# Tuning a helical minibinder on azurin

The surface our binder covers is a mostly greasy patch of loops, rich in methionine and phenylalanine, with charged residues around its rim. It belongs to azurin from Pseudomonadota, a small copper protein that carries electrons.

Target sequence: MFNQQRKSIQRIIASSLLSGAITLLPQFALAADGCDIVIEATDAMTFSSKEIAVKKSCKAFNITLKHVGKLGKNIMGHNLVIAKEADQKAVLEDGSKAGTANEYLKPNDTRVVAYTKLIGGGEQAATQLTLAKLDTKANYVFFCSFPGHAFMMKGVVKFI

Starting binder, 63 residues in three helices: MSEEFEELLKTDEEAREFYRYMQEKLERFKKEGEDVSPEEVAEFNEYMEDFVDRMEKEKGYFQ

Structure prediction before any mutation:
Amino acid sequence: MFNQQRKSIQRIIASSLLSGAITLLPQFALAADGCDIVIEATDAMTFSSKEIAVKKSCKAFNITLKHVGKLGKNIMGHNLVIAKEADQKAVLEDGSKAGTANEYLKPNDTRVVAYTKLIGGGEQAATQLTLAKLDTKANYVFFCSFPGHAFMMKGVVKFI
Amino acid sequence: MSEEFEELLKTDEEAREFYRYMQEKLERFKKEGEDVSPEEVAEFNEYMEDFVDRMEKEKGYFQ
């Protein structure tokens, strides 16, 4: 069945929770084929992985960030930001200048290819990496842009 | 923890001292919970940023 263009609102409200379909997600988020990952972030200022392995066959790759700690966003806030390694420092500097009002990311920073909102303990957020927009020969990293976190909260994105 | 910081902890005493202080502070924040003042948060954030800045500028880390 088609059902993806009936009006996005109805699809959401159809609360296919009941009908179970297929479901829930934006059609790009239904990736049960290895195009998704869950990354945990902690009160110890860590990500659960040093690497995100992205299959080149994924048109979109879904990332869920879960903050498994207890500390609030103002103390131990985390996001997950993806940019070229060569751009990371400038993204961080501009994010710090953008301040809390912009969740430590420069608005519309074209160097950022995916990012989650900033979250605190017990929360989660998601983002999607669209592979068509990337140079898969470049070195990409993921990091937290909360001031002072990236030196511990950084890993590599690999295309496999 | 990033690979660069893991390696730094093996070889740099200032980084180890910083990491111990950071962990001690975070444990206190977890015990205080919502009673952590904005001033305490600002001081901690400045401490983190100062450490990173010093390591970058004085020792060439985190480039």

Every structure and binding effect described here is computed, not measured. Mutations are always in the binder, and each design is built on the running best and compared with it.

## Design 1: L26R

What happens when an arginine replaces a leucine in helix 2?

Prediction: A large loss. Binder Leu26 rests on target Met76, whereas the arginine lies against target Asp43 and Ala44 without forming a salt bridge. Binder Met22 also leaves target Met152. A charge may be costly so close to the greasy patch, and a new salt bridge from binder Glu4 to target Lys154 does not compensate.

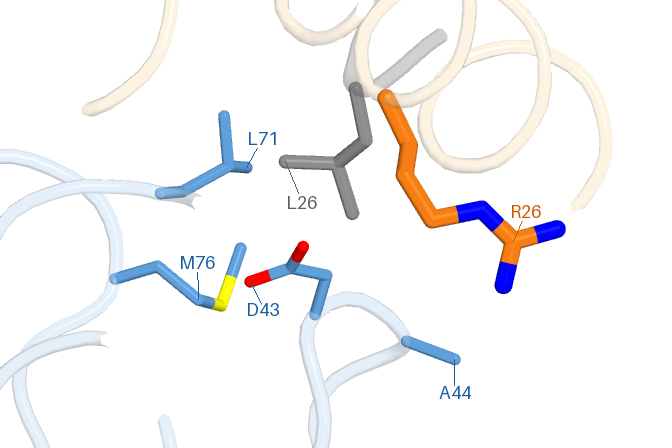
L26R with target Asp43, Ala44, Leu71 and Met76; in close-ups the old side chain is gray, the new one orange and the target's residues blue. In every panel, a dashed line is a polar contact in that particular model; a bond that most other predictions lack is treated as absent in the text.

## Design 2: M22F

How does an aromatic ring fare one turn earlier in that helix?

Prediction: It comes out ahead. Like the methionine, binder Phe22 touches target Met45 and Met152, and it also reaches Ala44. A broad, rigid ring plausibly suits these pliable methionines. Elsewhere, binder Glu56 gains a salt bridge to target Lys89, while binder Leu26 leaves target Met76. M22F is carried forward.

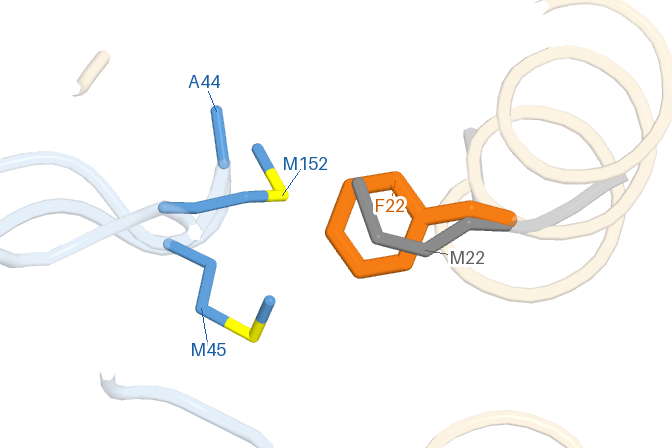
M22F with target Ala44, Met45 and Met152.

## Design 3: F22L + F62L

Can leucines stand in for two phenylalanines?

Prediction: The modelled interaction gets much weaker. Binder Phe22 covers target Ala44, Met45 and Met152, and binder Phe62, in the tail, meets target Phe151. With the leucines, no reliable bound arrangement emerges. Smaller side chains may leave gaps, but we cannot divide the blame.

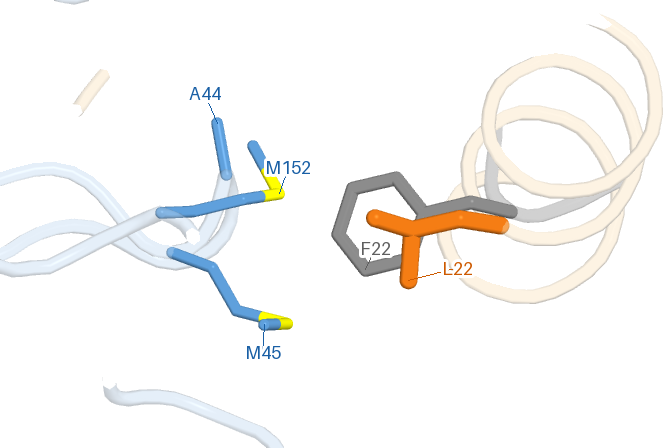
F22L with target Ala44, Met45 and Met152.

## Design 4: E49D + F51Y + V52L

What do three conservative swaps in helix 3 add up to?

Prediction: The calculation strongly disfavors them. In the running best, binder Glu49 touches target Pro147, while binder Phe51 and Val52 meet target Phe151. The variant's placement is uncertain, so we have no new contacts to read. A shorter acid, an added hydroxyl or a longer aliphatic side chain could each disturb the fit.

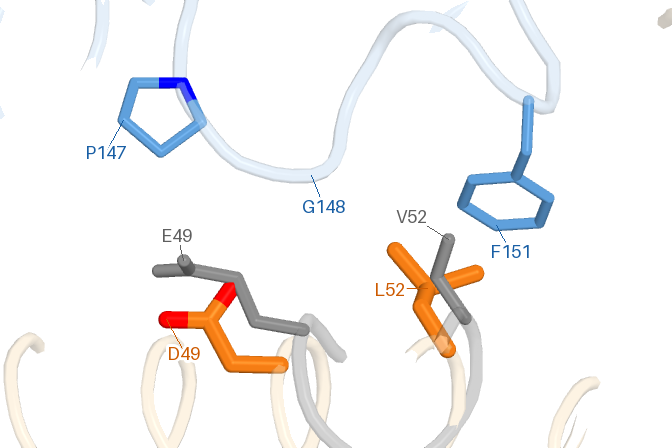
V52L and E49D with target Pro147, Gly148 and Phe151.

## Design 5: F62V

Suppose only the tail phenylalanine changes, this time to valine?

Prediction: The design falls far behind. Binder Val62 loses the ring's steady contact with target Phe151. Binder Tyr61 moves in, touching that residue and hydrogen bonding to its backbone, while the salt bridge to target Lys89 disappears. This single mutation suggests that position 62 needs the reach and nonpolar face of phenylalanine.

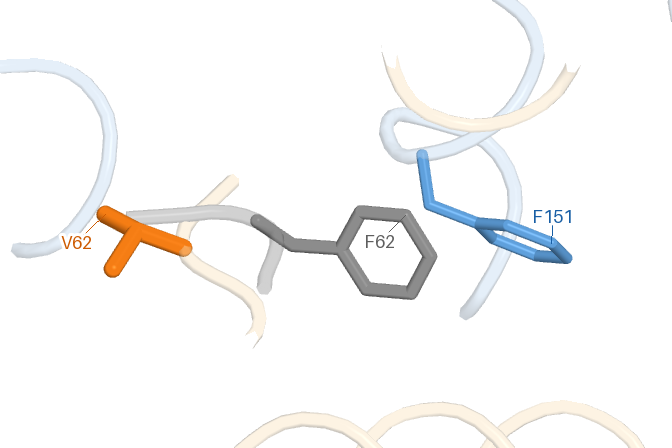
F62V with target Phe151.

## Design 6: L8V

And if a leucine in helix 1 shrinks to valine?

Prediction: Essentially no change. Neither side chain at binder position 8 touches the target consistently, which probably explains the indifference. Binder Asn45 picks up target Phe146 and a hydrogen bond to the backbone of Asn74, and the bridge to target Lys89 is lost. The running best keeps Leu8.

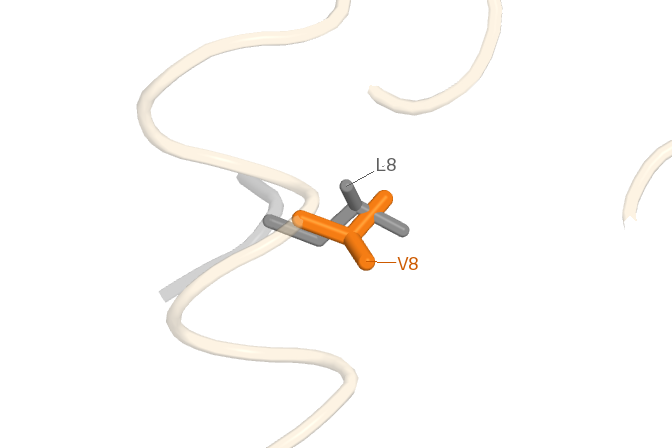
L8V, with no target residue near enough to be drawn.

## Design 7: F22G + M48Y + V52L

What if helix 2 gives up bulk while helix 3 takes more on?

Prediction: Binding is expected to be far weaker. Binder Phe22 and Met48 share target Met45; Met48 also reaches target Gly148, His149 and Phe151, the last shared with binder Val52. The variant finds no dependable position on azurin. Glycine removes a packing surface and can loosen a helix, and the larger residues may crowd the interface, but these effects are not separated.

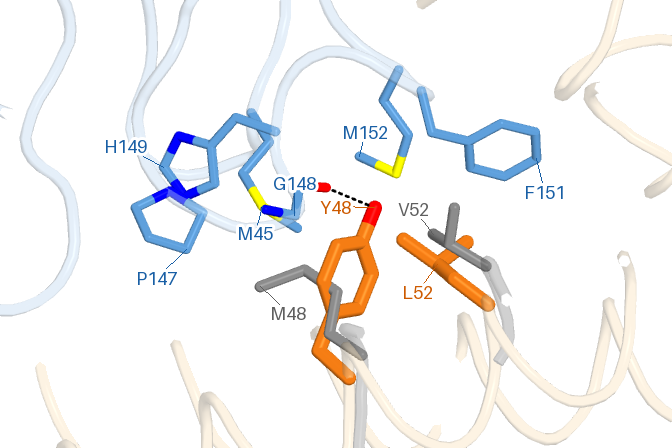
M48Y and V52L with target Met45, Pro147, Gly148, His149, Phe151 and Met152.

## Design 8: E49A + F51P

How does helix 3 respond to an alanine and a proline?

Prediction: A steep loss, with no trustworthy model of the complex. The mutations remove the binder side chains that touch target Pro147 and Phe151, respectively. Proline also lacks the backbone hydrogen that a helix uses for bonding, making it the likelier culprit, though it is not tested alone.

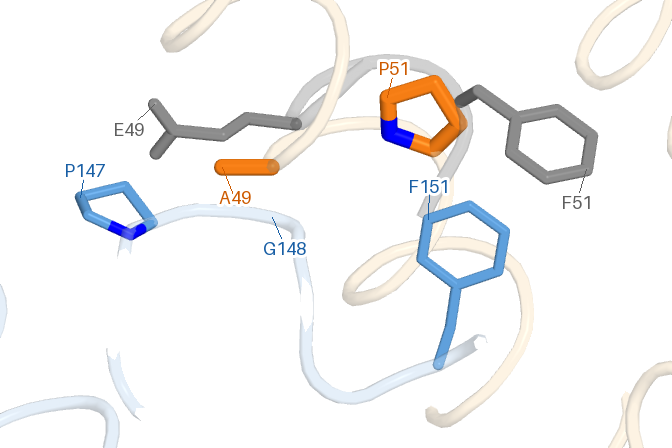
E49A and F51P with target Pro147, Gly148 and Phe151.

## Design 9: E56N

What is the effect of exchanging an acid in helix 3 for a neutral amide?

Prediction: The two designs come out about level. Binder Glu56 forms a salt bridge with target Lys89, which the shorter asparagine only grazes. Charge pairs at an edge compete with water, so this one probably contributes little. Glu56 stays.

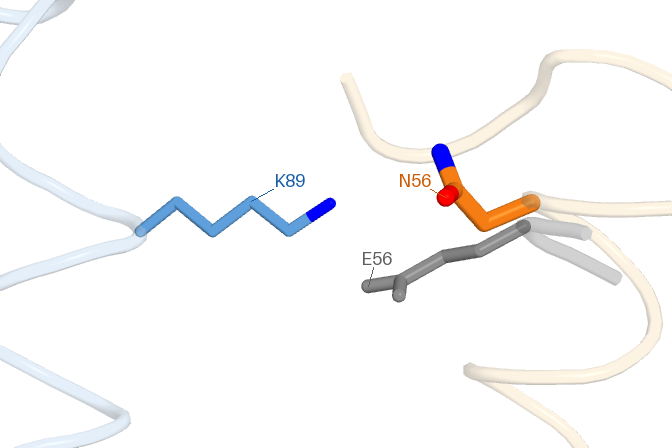
E56N with target Lys89.

## Design 10: M1E

Does it matter if the very first residue becomes glutamate?

Prediction: The calculation disfavors it heavily. Binder Met1 lies against target Met152, and with glutamate there the binder has no convincing placement. A charge beside that nonpolar side chain may be unwelcome, although the contacts hardly explain so large an effect.

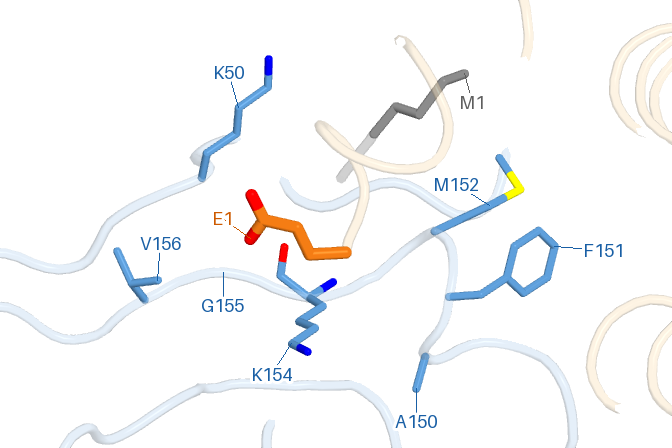
M1E, with the variant laid onto the earlier design's pose, beside target Lys50, Phe151, Met152 and Lys154.

## Design 11: Y21R + V41I + E49V

Where does an arginine in helix 2, with two branched side chains in helix 3, take us?

Prediction: To a gain. Binder Ile41 keeps the valine's contact with target Ile75 and extends to Asn74. Binder Val49 meets target Pro147 as the glutamate did, now without a charge, while position 21 has no lasting target contact before or after.

Helix 3 also engages more broadly: binder Phe44 settles on target Ile75 and Met76, and binder Asn45 on target Phe146. Better nonpolar coverage is a reasonable explanation, though no single mutation can claim it. All three join the running best.

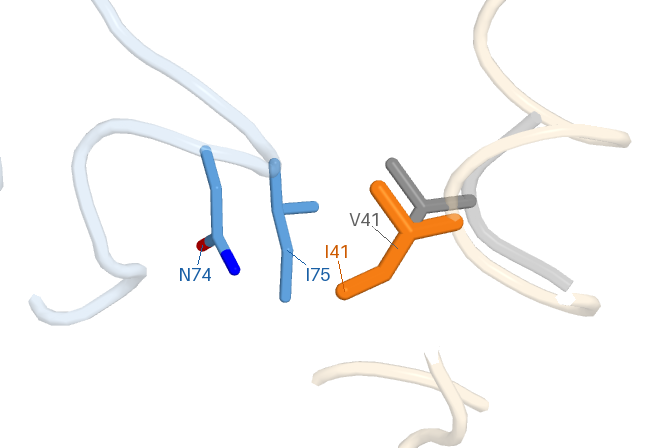
V41I with target Asn74 and Ile75.

## Design 12: F44L + V52I + Q63Y

What follows from reshaping two helix 3 side chains and ending the chain in tyrosine?

Prediction: The design is predicted to bind much more weakly. Binder Leu44 no longer holds target Ile75 and Met76 as the phenylalanine did. Binder Ile52 touches target Gly148 as well as Phe151, and binder Tyr63 finds target Leu92, where the glutamine only brushed Lys89.

Meanwhile, binder Phe18, Phe22 and Val49 lose target Phe151, Ala44 and Pro147, respectively. New contacts at the margin apparently cannot repay disturbed central packing, whichever mutation causes it.

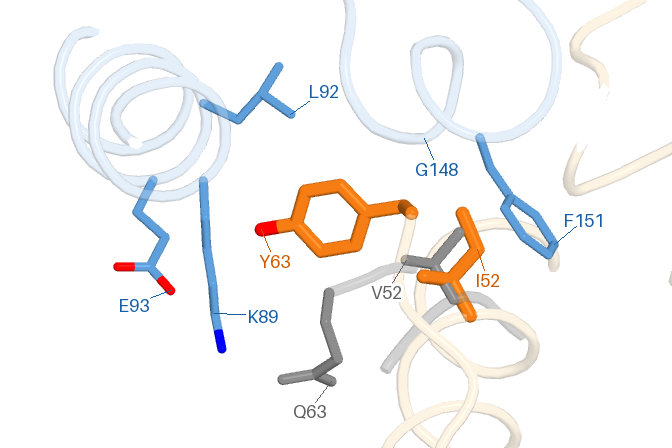
V52I and Q63Y with target Lys89, Leu92, Glu93, Gly148 and Phe151.

## Design 13: E3Q + F5W + E6Q

How does helix 1 do with two glutamines and a larger ring?

Prediction: It produces a large loss. Binder Gln3 leaves target Lys50, and Gln6 just skims that lysine where Glu6 formed a salt bridge. Binder Trp5 still covers target Phe151 and Met152, but binder Ser2 loses its hydrogen bonds to their backbone and its packing against Met152. Either the lost charges or the added bulk could unseat this end of the binder.

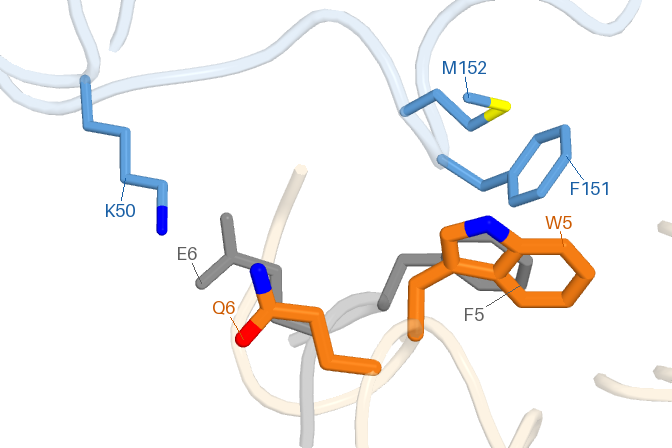
F5W and E6Q with target Lys50, Phe151 and Met152.

## Design 14: F29L + V36I

What about a smaller side chain in helix 2 and a larger one in the following loop?

Prediction: The pair is favored by the calculation. Binder positions 29 and 36 both touch target Ile75 before and after, so the contacts do not explain the gain. Perhaps leucine and isoleucine together fit more snugly around it. Both are carried forward.

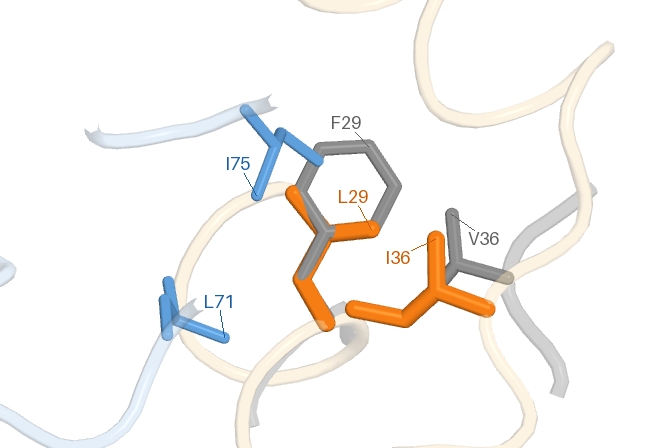
F29L and V36I with target Leu71 and Ile75.

## Design 15: F22M + L29F + F62H

Suppose two positions revert to their starting residues, and the tail takes a histidine?

Prediction: This design comes out behind. Binder Met22 touches target Met152 in place of the ring's contact with Met45, and binder Phe29 reaches target Leu71 as well as Ile75. The more polar His62 does not stay on target Phe151, which binder Phe18 also leaves, although binder Leu8 arrives. The loss agrees with earlier results at these positions without singling one out.

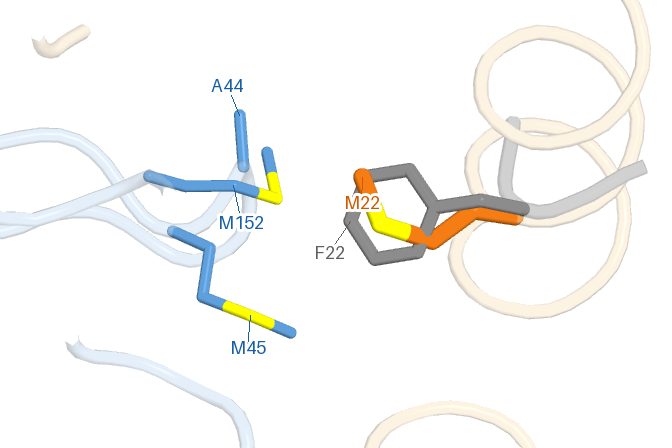
F22M with target Ala44, Met45 and Met152.

## Design 16: E3D + M48H

What comes of a shorter acid in helix 1 and a histidine in helix 3?

Prediction: The modelled interaction gets weaker. Binder Asp3 turns a simple contact with target Lys50 into a salt bridge. Binder His48 touches target Met45 and Gly148, as the methionine did, but binder Val52 loses target Gly148. A stiff, polar ring may suit this greasy spot poorly, though the two mutations are not tested apart.

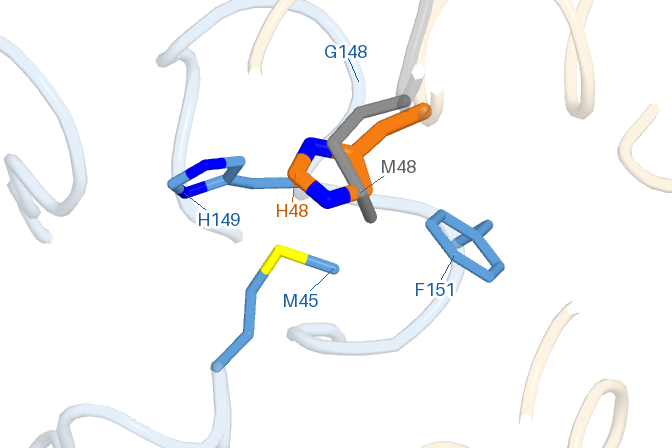
M48H with target Met45, Gly148, His149 and Phe151.

## The overall best and what azurin asks for

Design 14 is the overall best, carrying Y21R + M22F + F29L + V36I + V41I + E49V. It is predicted to bind far more tightly than the start, with a confidently modelled interface.

Final sequence: MSEEFEELLKTDEEAREFYRRFQEKLERLKKEGEDISPEEIAEFNEYMVDFVDRMEKEKGYFQ

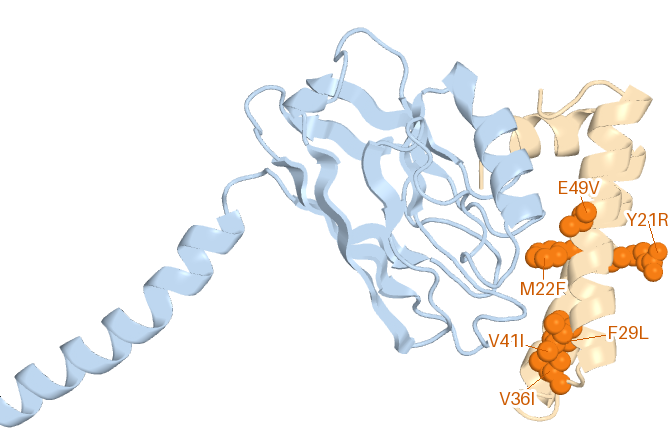
The whole final complex, with the target pale blue, the binder pale orange and side chains that differ from the start as orange spheres.

The predictions favor broad, closely fitted nonpolar coverage. Target Phe151 is surrounded by binder Phe5, Phe18, Phe51, Val52 and Phe62, and target Met45 is met by binder Phe22 and Met48. Single mutations support phenylalanine at 22 and 62 most directly. Around target Ile75, the favored set is binder Leu29, Ile36, Ile41 and Phe44, with Val49 on target Pro147, although that evidence comes from combined mutations.

Polar contacts complete the favored interface: binder Ser2 and Asn45 hydrogen bond to the target backbone, and binder Glu6 pairs with target Lys50. The salt bridge to target Lys89 appears dispensable.

The calculations advise against arginine at binder position 26, glutamate at position 1 and shrinking the ring at 62. Less directly, they disfavor glycine or proline at helical contact positions, a smaller side chain at 44, and replacing Met48 or Val52 with anything bulkier or more polar.